The target is a bacterial lysozyme.

Target sequence: GTTVYPNGVKVKKGDTCTAEQAKTYFKHDLAKFEKTVNESVSVPLSQNQFDALVSLTYNIGSGAFKGSTLLKLLNKGDYQGAADQFLVWNKAGGKVMKGLVRRREAELALFLKK

Starting minibinder sequence: SPEERRFLRRLASQIGSLVTTGKPFDAERMARNAQEILRAQYGSSISLDEVRAYARWAIKNPPEARKLLLEED

Predicted starting complex, target first:
């Protein structure tokens, strides 16, 4: 599978899709994860918090999010405890990945941003 | 404001989804927390009673409330 980077989609003529088509596909994928967050979280979320959770869920998958300690803490109203849980999602294949660490830190910062 | 309306749509959609899926939630706590966010972060003058009314509407109208997640002003 092809990974879509957060800083945009690089598209050339003759490739799999145009930039507009890539935006449409990304938008549809986000809707699925927006629905997951909206259905799973039982406390109010600011726009920043919602976006951070959607980004996390997109990356780790809906199943992982629904079963996460992050979600359990958040639904108890423990927003700071939930925030700390972003950082635990930093592995691929059992190995800590620097790219995932950076993503989690950015998502955590967004979640805590006023 | 558009940001305030979007927040309220998401809140209603959240509640509608929680009712539909049968997940437990504390509607009064949600309303109080939501009103605090609206006042502190969005400068809203919305009263707690108005936020409660949105919550009650979403509880009584789950399919309609759930549709609000994807709507725009």
């Amino acid at each position: 599978g092809t990974t879509v980077y957060p800083n945009g989609v690089k598209v050339k003529k003759g490739d799999t899709c145009t930039a507009e088509q890539a935006k449409t596909y990304f938008k549809h994928d986000l809707a699925k994860f927006e629905k997951t967050v909206n259905e799973s979280v039982s406390v109010p979320l600011s726009q920043n918090q919602f976006d951070a959770l959607v980004s996390l869920t997109y990356n780790i998958g809906s199943g992982a999010f629904k079963g996460s300690t992050l979600l359990k803490l958040l639904n108890k109203g423990d927003y700071q405890g939930a925030a700390d849980q972003f950082l635990v999602w930093n592995k691929a294949g059992g190995k800590v990945m620097k790219g995932l660490v950076r993503r989690r830190e950015a998502e955590l910062a967004l979640f805590l941003k006023k | 404001s558009p940001e305030e309306r979007r927040f309220l749509r998401r809140l209603a959609s959240q509640i509608g989804s929680l009712v539909t899926t049968g997940k437990p939630f504390d509607a009064e706590r949600m309303a109080r927390n939501a009103q605090e966010i609206l006042r502190a972060q969005y400068g809203s003058s919305i009263s707690l009673d108005e936020v409660r009314a949105y919550a009650r509407w979403a509880i009584k109208n789950p399919p309609e409330a759930r549709k609000l997640l994807l709507e725009e002003d």

Every structure and outcome described here is a computational prediction, and none has been measured.

## Candidate 1: R10->Y and R66->V

Each candidate is compared with the parent sequence, the best design so far, which at first is the starting minibinder. This one replaces two binder arginines, with R10->Y in helix 1 and R66->V in helix 4. Neither arginine has a known partner, because the parent cannot be placed reliably on the target.

Predicted affinity decreases, and both mutations are dropped. The candidate has no dependable binding mode either. It trades two positive charges for less polar side chains, but no contact can be cited to explain the result.

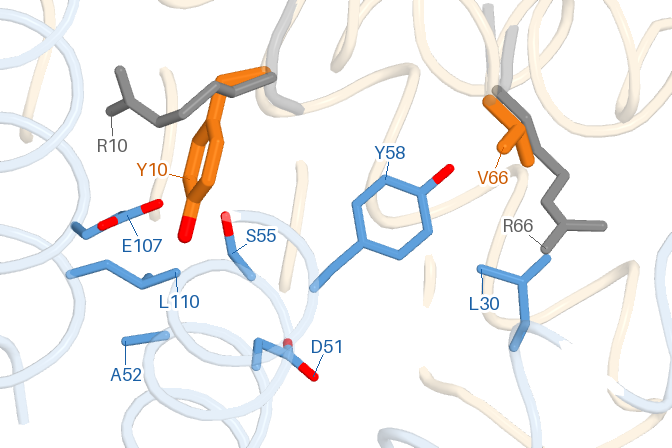
The R10->Y, R66->V candidate near target L30, D51, Y58 and E107, with the parent overlaid on its pose, old side chains in gray, new ones in orange and target residues in blue. Only one of the repeated predictions is pictured each time, with dashes for its possible hydrogen bonds; the description keeps to bonds found in a majority of the models.

## Candidate 2: Q14->R

In binder helix 1, Q14->R exchanges a neutral amide for a longer, positively charged side chain. What the glutamine touches cannot yet be assigned.

The candidate is inferior by the score, so Q14 stays. Its placement remains uncertain, which leaves the cause open.

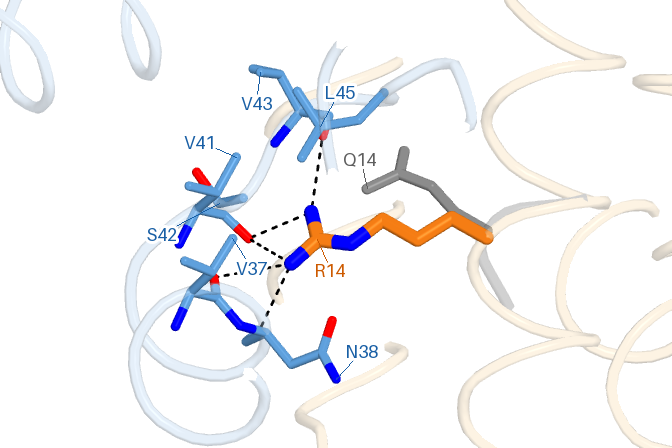
Q14->R near target N38, V41, S42 and V43, with the parent overlaid on the candidate's pose.

## Candidate 3: R10->I and M30->V

Two branched hydrophobic residues enter the binder, through R10->I in helix 1 and M30->V in helix 2. Neither original residue has established contacts.

Predicted affinity falls, and the parent is retained. Again no trustworthy interface appears. Both replacements of R10 have now lost, but each came with a second mutation, so the arginine's own contribution is unknown.

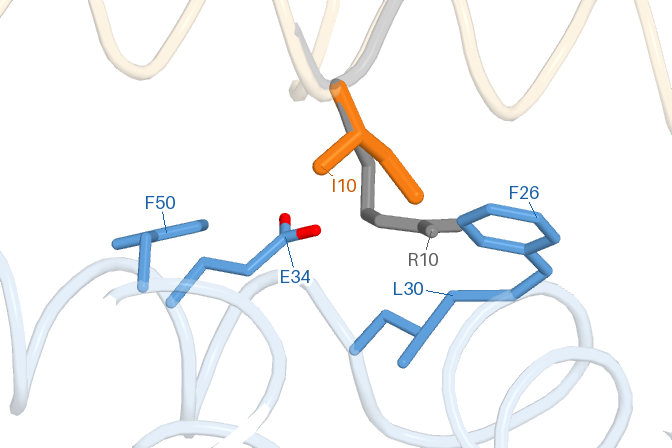
R10->I near target F26, L30, E34 and F50, with the parent overlaid on the candidate's pose.

## Candidate 4: K23->R and A34->L

K23->R preserves a positive charge in the loop after binder helix 1, while A34->L adds bulk to helix 2. The partners of both old residues are undetermined.

By the score, this pair is inferior and is set aside. With the complex still unresolved, the loss cannot be traced to either mutation.

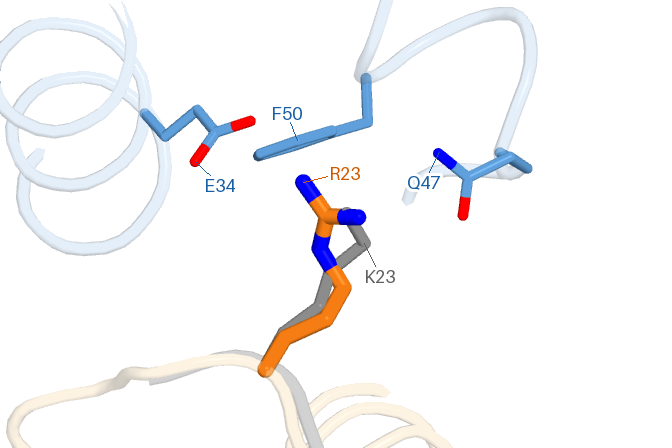
K23->R near target E34, Q47 and F50, with the parent overlaid on the candidate's pose.

## Candidate 5: L18->W

L18->W puts a large aromatic ring in binder helix 1, in place of a leucine with no assignable target contact.

The result is a decrease in predicted affinity, and leucine is kept. Extra hydrophobic surface here does not settle the binder on the target, and the models offer no more specific explanation.

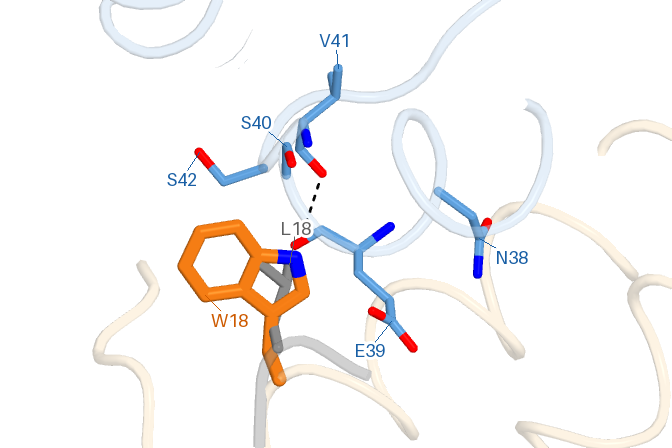
L18->W beside the target stretch from N38 to S42.

## Candidate 6: T21->V

At the end of binder helix 1, T21->V swaps a hydroxyl for a methyl group while keeping nearly the same shape. The threonine has no known partner.

Predicted affinity increases sharply, and this candidate becomes the parent sequence. For the first time there is a credible pose, in which V21 rests against target E39. Binder helices 1 and 2 meet the target around N38 to S46, where a helix runs into a loop.

Although glutamate is charged at its tip, its stem is hydrocarbon. Valine may cover that stem without the cost of shielding a hydroxyl from water. Since the whole pose emerges at once, this one contact probably explains only part of the gain.

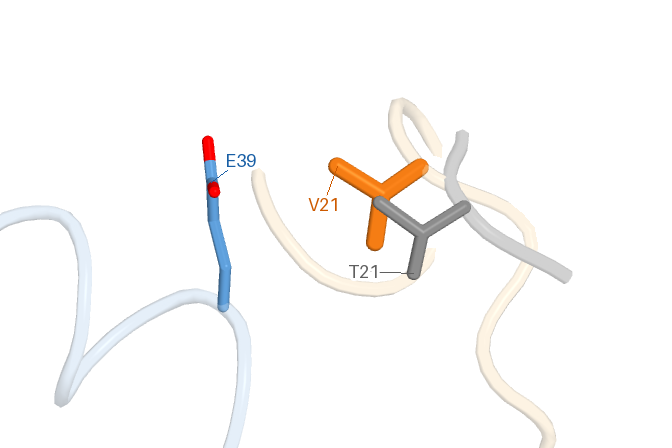
T21->V next to target E39.

## Candidate 7: P24->V

P24->V alters the binder loop between helices 1 and 2. In the parent, the proline only grazes target S42.

The candidate is far inferior by the score and is discarded. It also loses the well-defined pose. So light a contact is unlikely to account for this. More plausibly, proline's ring restricts the backbone and helps hold the neighboring helices in position.

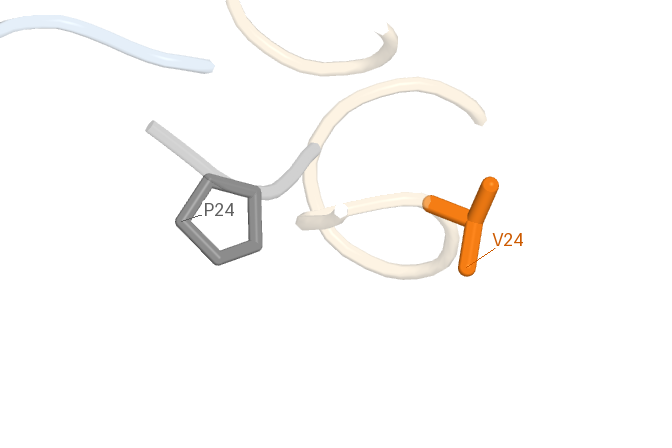
P24->V with the candidate overlaid on the parent's pose, and no target residue near enough to be drawn.

## Candidate 8: Q41->D

In binder helix 2, Q41->D shortens the side chain and adds a negative charge. The glutamine makes marginal contact with target S46 and K114.

Predicted affinity drops steeply, so Q41 remains. D41 finds no consistent partner, despite the nearby lysine, and binder I37 loses its packing against target S46. Aspartate is generally less favorable in a helix than glutamine, so it may disturb this part of helix 2.

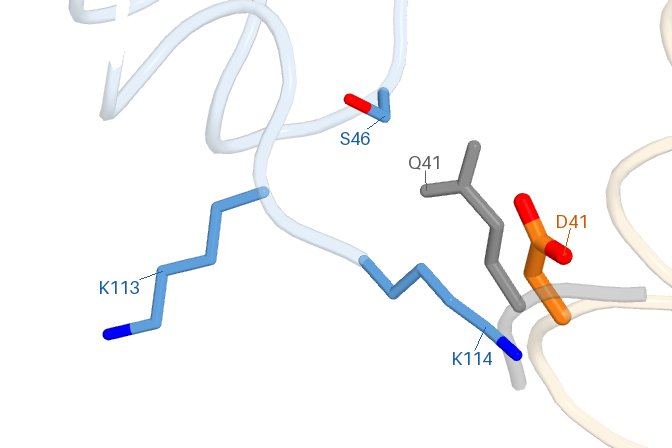
Q41->D near target S46, K113 and K114.

## Candidate 9: V21->K

V21->K places a long, positively charged side chain where the binder's valine lies against target E39.

By the score, the candidate is greatly inferior, and valine is retained. K21 does form a salt bridge with E39 and still packs against it. Binder S13 gains a backbone hydrogen bond to target N38, and Q14 gains packing there. However, binder S17 loses its packing on N38, and K23 loses its contact with target S40.

The lysine appears to shift how helix 1 sits, and an exposed salt bridge may repay little of that cost. Of the three residues tried here, the compact nonpolar one fares best.

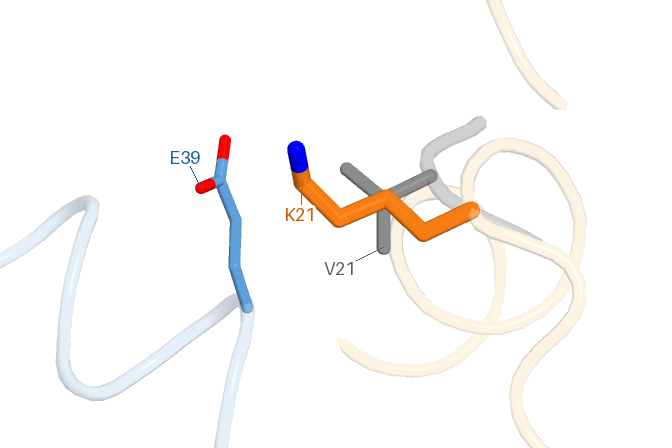
V21->K next to target E39.

## Candidate 10: L18->E

L18->E introduces a negative charge into binder helix 1, where the leucine now lies against S42 of the target loop.

A large decrease in predicted affinity follows, and the mutation is dropped. The binder can no longer be placed with confidence. A carboxylate is costly to remove from water and could be repelled by nearby target E39. Together with the earlier tryptophan result, this suggests that a medium-sized aliphatic residue suits the position.

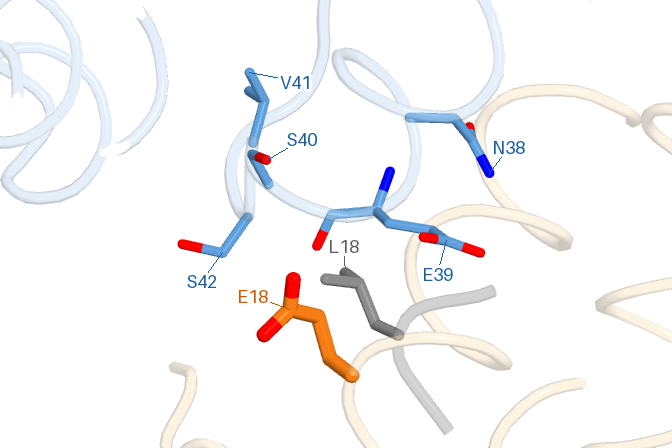
L18->E beside target N38, E39, S40, V41 and S42.

## Candidate 11: S13->L

The binder's S13, in helix 1, forms a hydrogen bond with target N38. S13->L substitutes a larger side chain that has no polar group.

The candidate is inferior by the score, and serine stays. L13 packs against N38, and binder L18 gains contact with target E39. Farther away, binder R66 loses its salt bridge to E39, along with an unfavorable approach to target K35. The added packing probably fails to make up for the hydrogen bond that serine offers the asparagine.

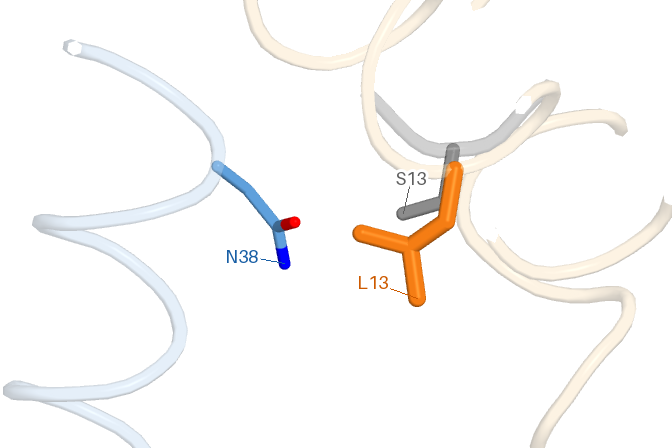
S13->L next to target N38.

## Candidate 12: F7->M and F25->L

Two binder aromatics are replaced, by F7->M in helix 1 and F25->L in the following loop. F7 packs against target S46, while F25 just brushes S42.

Predicted affinity decreases greatly, and both phenylalanines are kept. The pose becomes unreliable. The rings may support the interface, the binder's own fold or both, and this pairing cannot separate their roles.

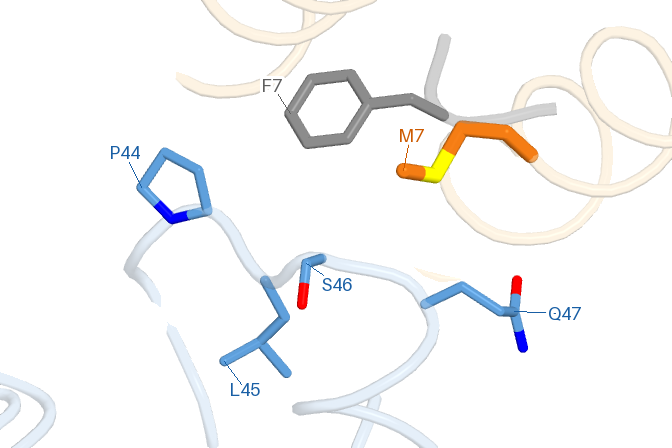
F7->M near target P44, L45, S46 and Q47.

## Candidate 13: F7->L and Q14->V

F7->L and Q14->V both lie in binder helix 1. In the parent, F7 contacts target S46, and Q14 forms hydrogen bonds with the backbone of target V41 and V43.

The score marks this candidate as far inferior, so it is discarded. No reliable pose survives. Loops often expose backbone groups that a glutamine amide can satisfy, whereas valine's side chain cannot form hydrogen bonds. That is a plausible cause, but removing the F7 ring could matter as much.

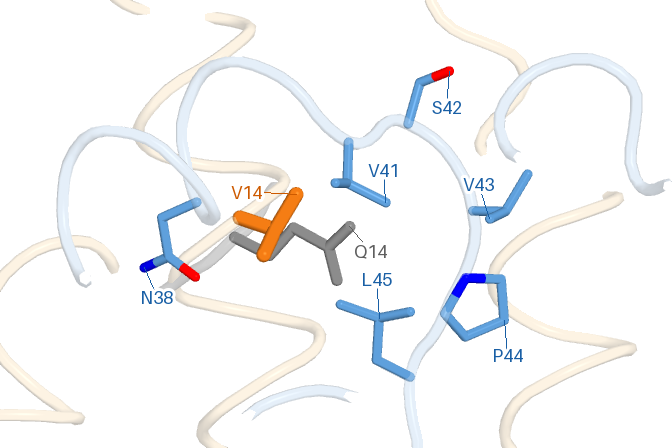
Q14->V near target V41, S42, V43 and P44, with the candidate overlaid on the parent's pose.

## Candidate 14: N33->K

In binder helix 2, N33->K lengthens the side chain and adds a positive charge. The asparagine packs against target P44.

Predicted affinity rises substantially, making this the new parent sequence, with both V21 and K33. The lysine keeps the P44 contact and also reaches target Y79. No new salt bridge appears, so the benefit probably comes from its long hydrocarbon stem lying against the two rings. Lysine also favors helices more than asparagine does, which may steady helix 2.

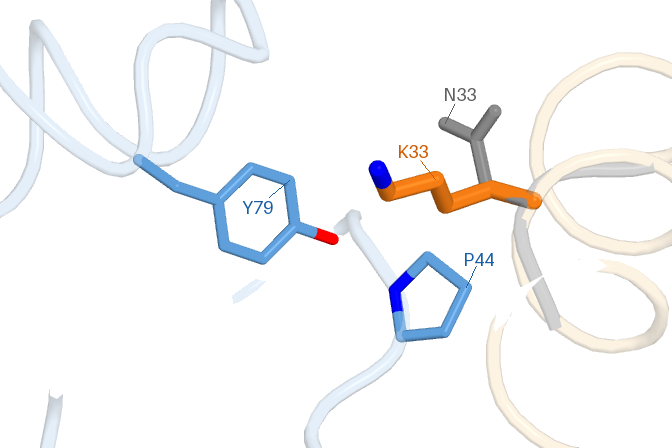
N33->K beside target P44 and Y79.

## Candidate 15: I37->M

One turn farther along binder helix 2, I37->M replaces a branched side chain with a longer, flexible one. The isoleucine lies against target P44 and S46.

Predicted affinity is essentially unchanged, and the parent is retained. M37 keeps both contacts and adds target L45, while binder R10 gains packing on S46. Binder Y42, however, loses a hydrogen bond to the backbone of target Q47. The gains and the loss may simply cancel.

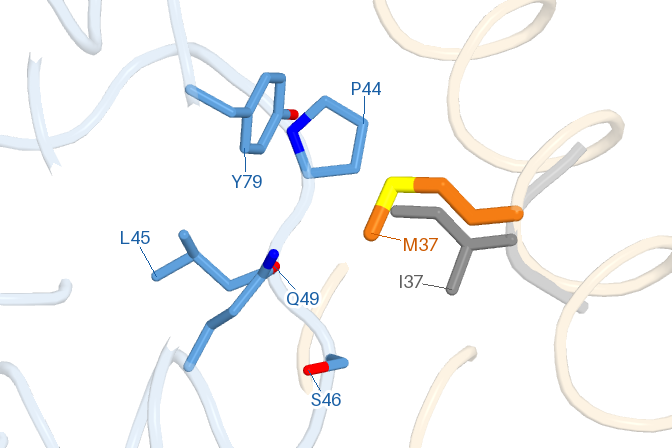
I37->M near target P44, L45, S46, Q49 and Y79.

## Candidate 16: I37->M and L70->Y

Here I37->M is combined with L70->Y in binder helix 4. The parent's I37 packs against target P44 and S46, and L70 has no persistent contact with the target.

The candidate is superior by the score, and both mutations are carried forward. M37 again spans P44, L45 and S46, while Y70 lightly touches target A31 and E34. Binder R6 gains packing on target Q47, and R10 on S46. The Y42 hydrogen bond is lost again, and R66 gives up both its salt bridge to target E39 and its proximity to K35.

Since I37->M alone makes no clear difference, L70->Y appears to tip the balance, though it may need the methionine to do so. Its own contacts are too faint to explain the gain, so a small adjustment of the whole binder may contribute.

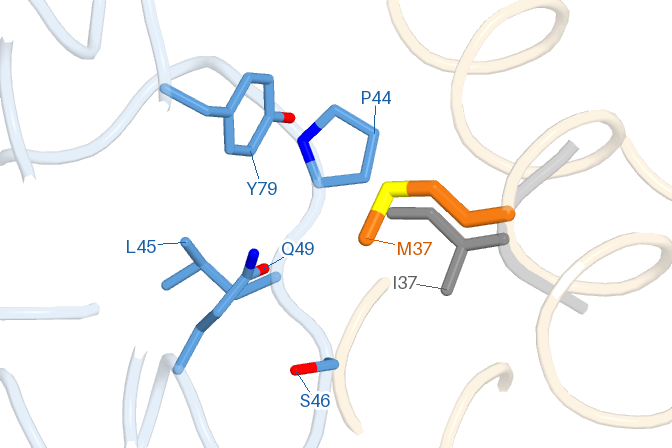
I37->M in the double mutant, near target P44, L45, S46, Q49 and Y79.

## What the predictions favor

The best design is candidate 16, carrying T21->V, N33->K, I37->M and L70->Y. It has a confidently modelled interface and is far superior to the starting minibinder by the score.

Final sequence: SPEERRFLRRLASQIGSLVTVGKPFDAERMARKAQEMLRAQYGSSISLDEVRAYARWAIKNPPEARKLLYEED

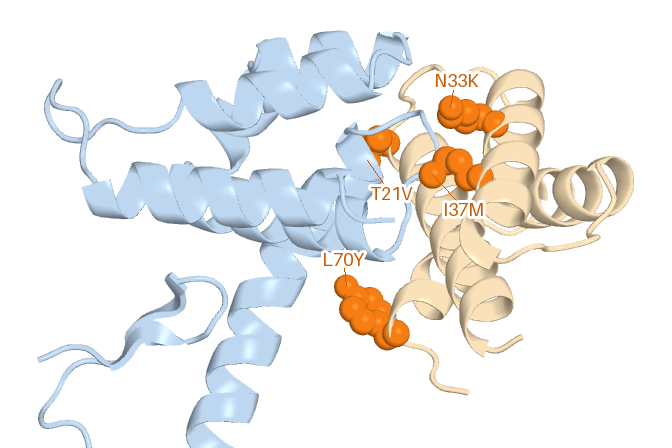
The final complex, with the target in pale blue, the binder in pale orange and side chains that differ from the start as orange spheres.

The predictions favor a binder that covers the target's V41 to S46 loop with nonpolar surface. Binder L11, M30, K33, A34 and M37 surround target P44, while F7 lies against L45 and S46, and L18 against S42. Position 33 benefits from a side chain long enough to reach target Y79, and position 37 accepts either isoleucine or methionine.

Polar side chains are favored where the target offers hydrogen bonds. Binder Q14 and R10 engage the loop's backbone, S13 pairs with target N38, R6 and R10 reach Q47, and R29 meets the backbone of K76. Of these, S13 has the most direct support, from a single mutation in a well-defined pose.

At the edges, the models prefer a compact nonpolar residue at binder position 21 against target E39, proline at 24 and, more tentatively, tyrosine at 70. They disfavor lysine at 21 despite its salt bridge, acidic residues at 18 and 41, and leucine at 13. Replacing F7 or Q14 also looks risky, although the evidence comes from paired mutations or an uncertain pose.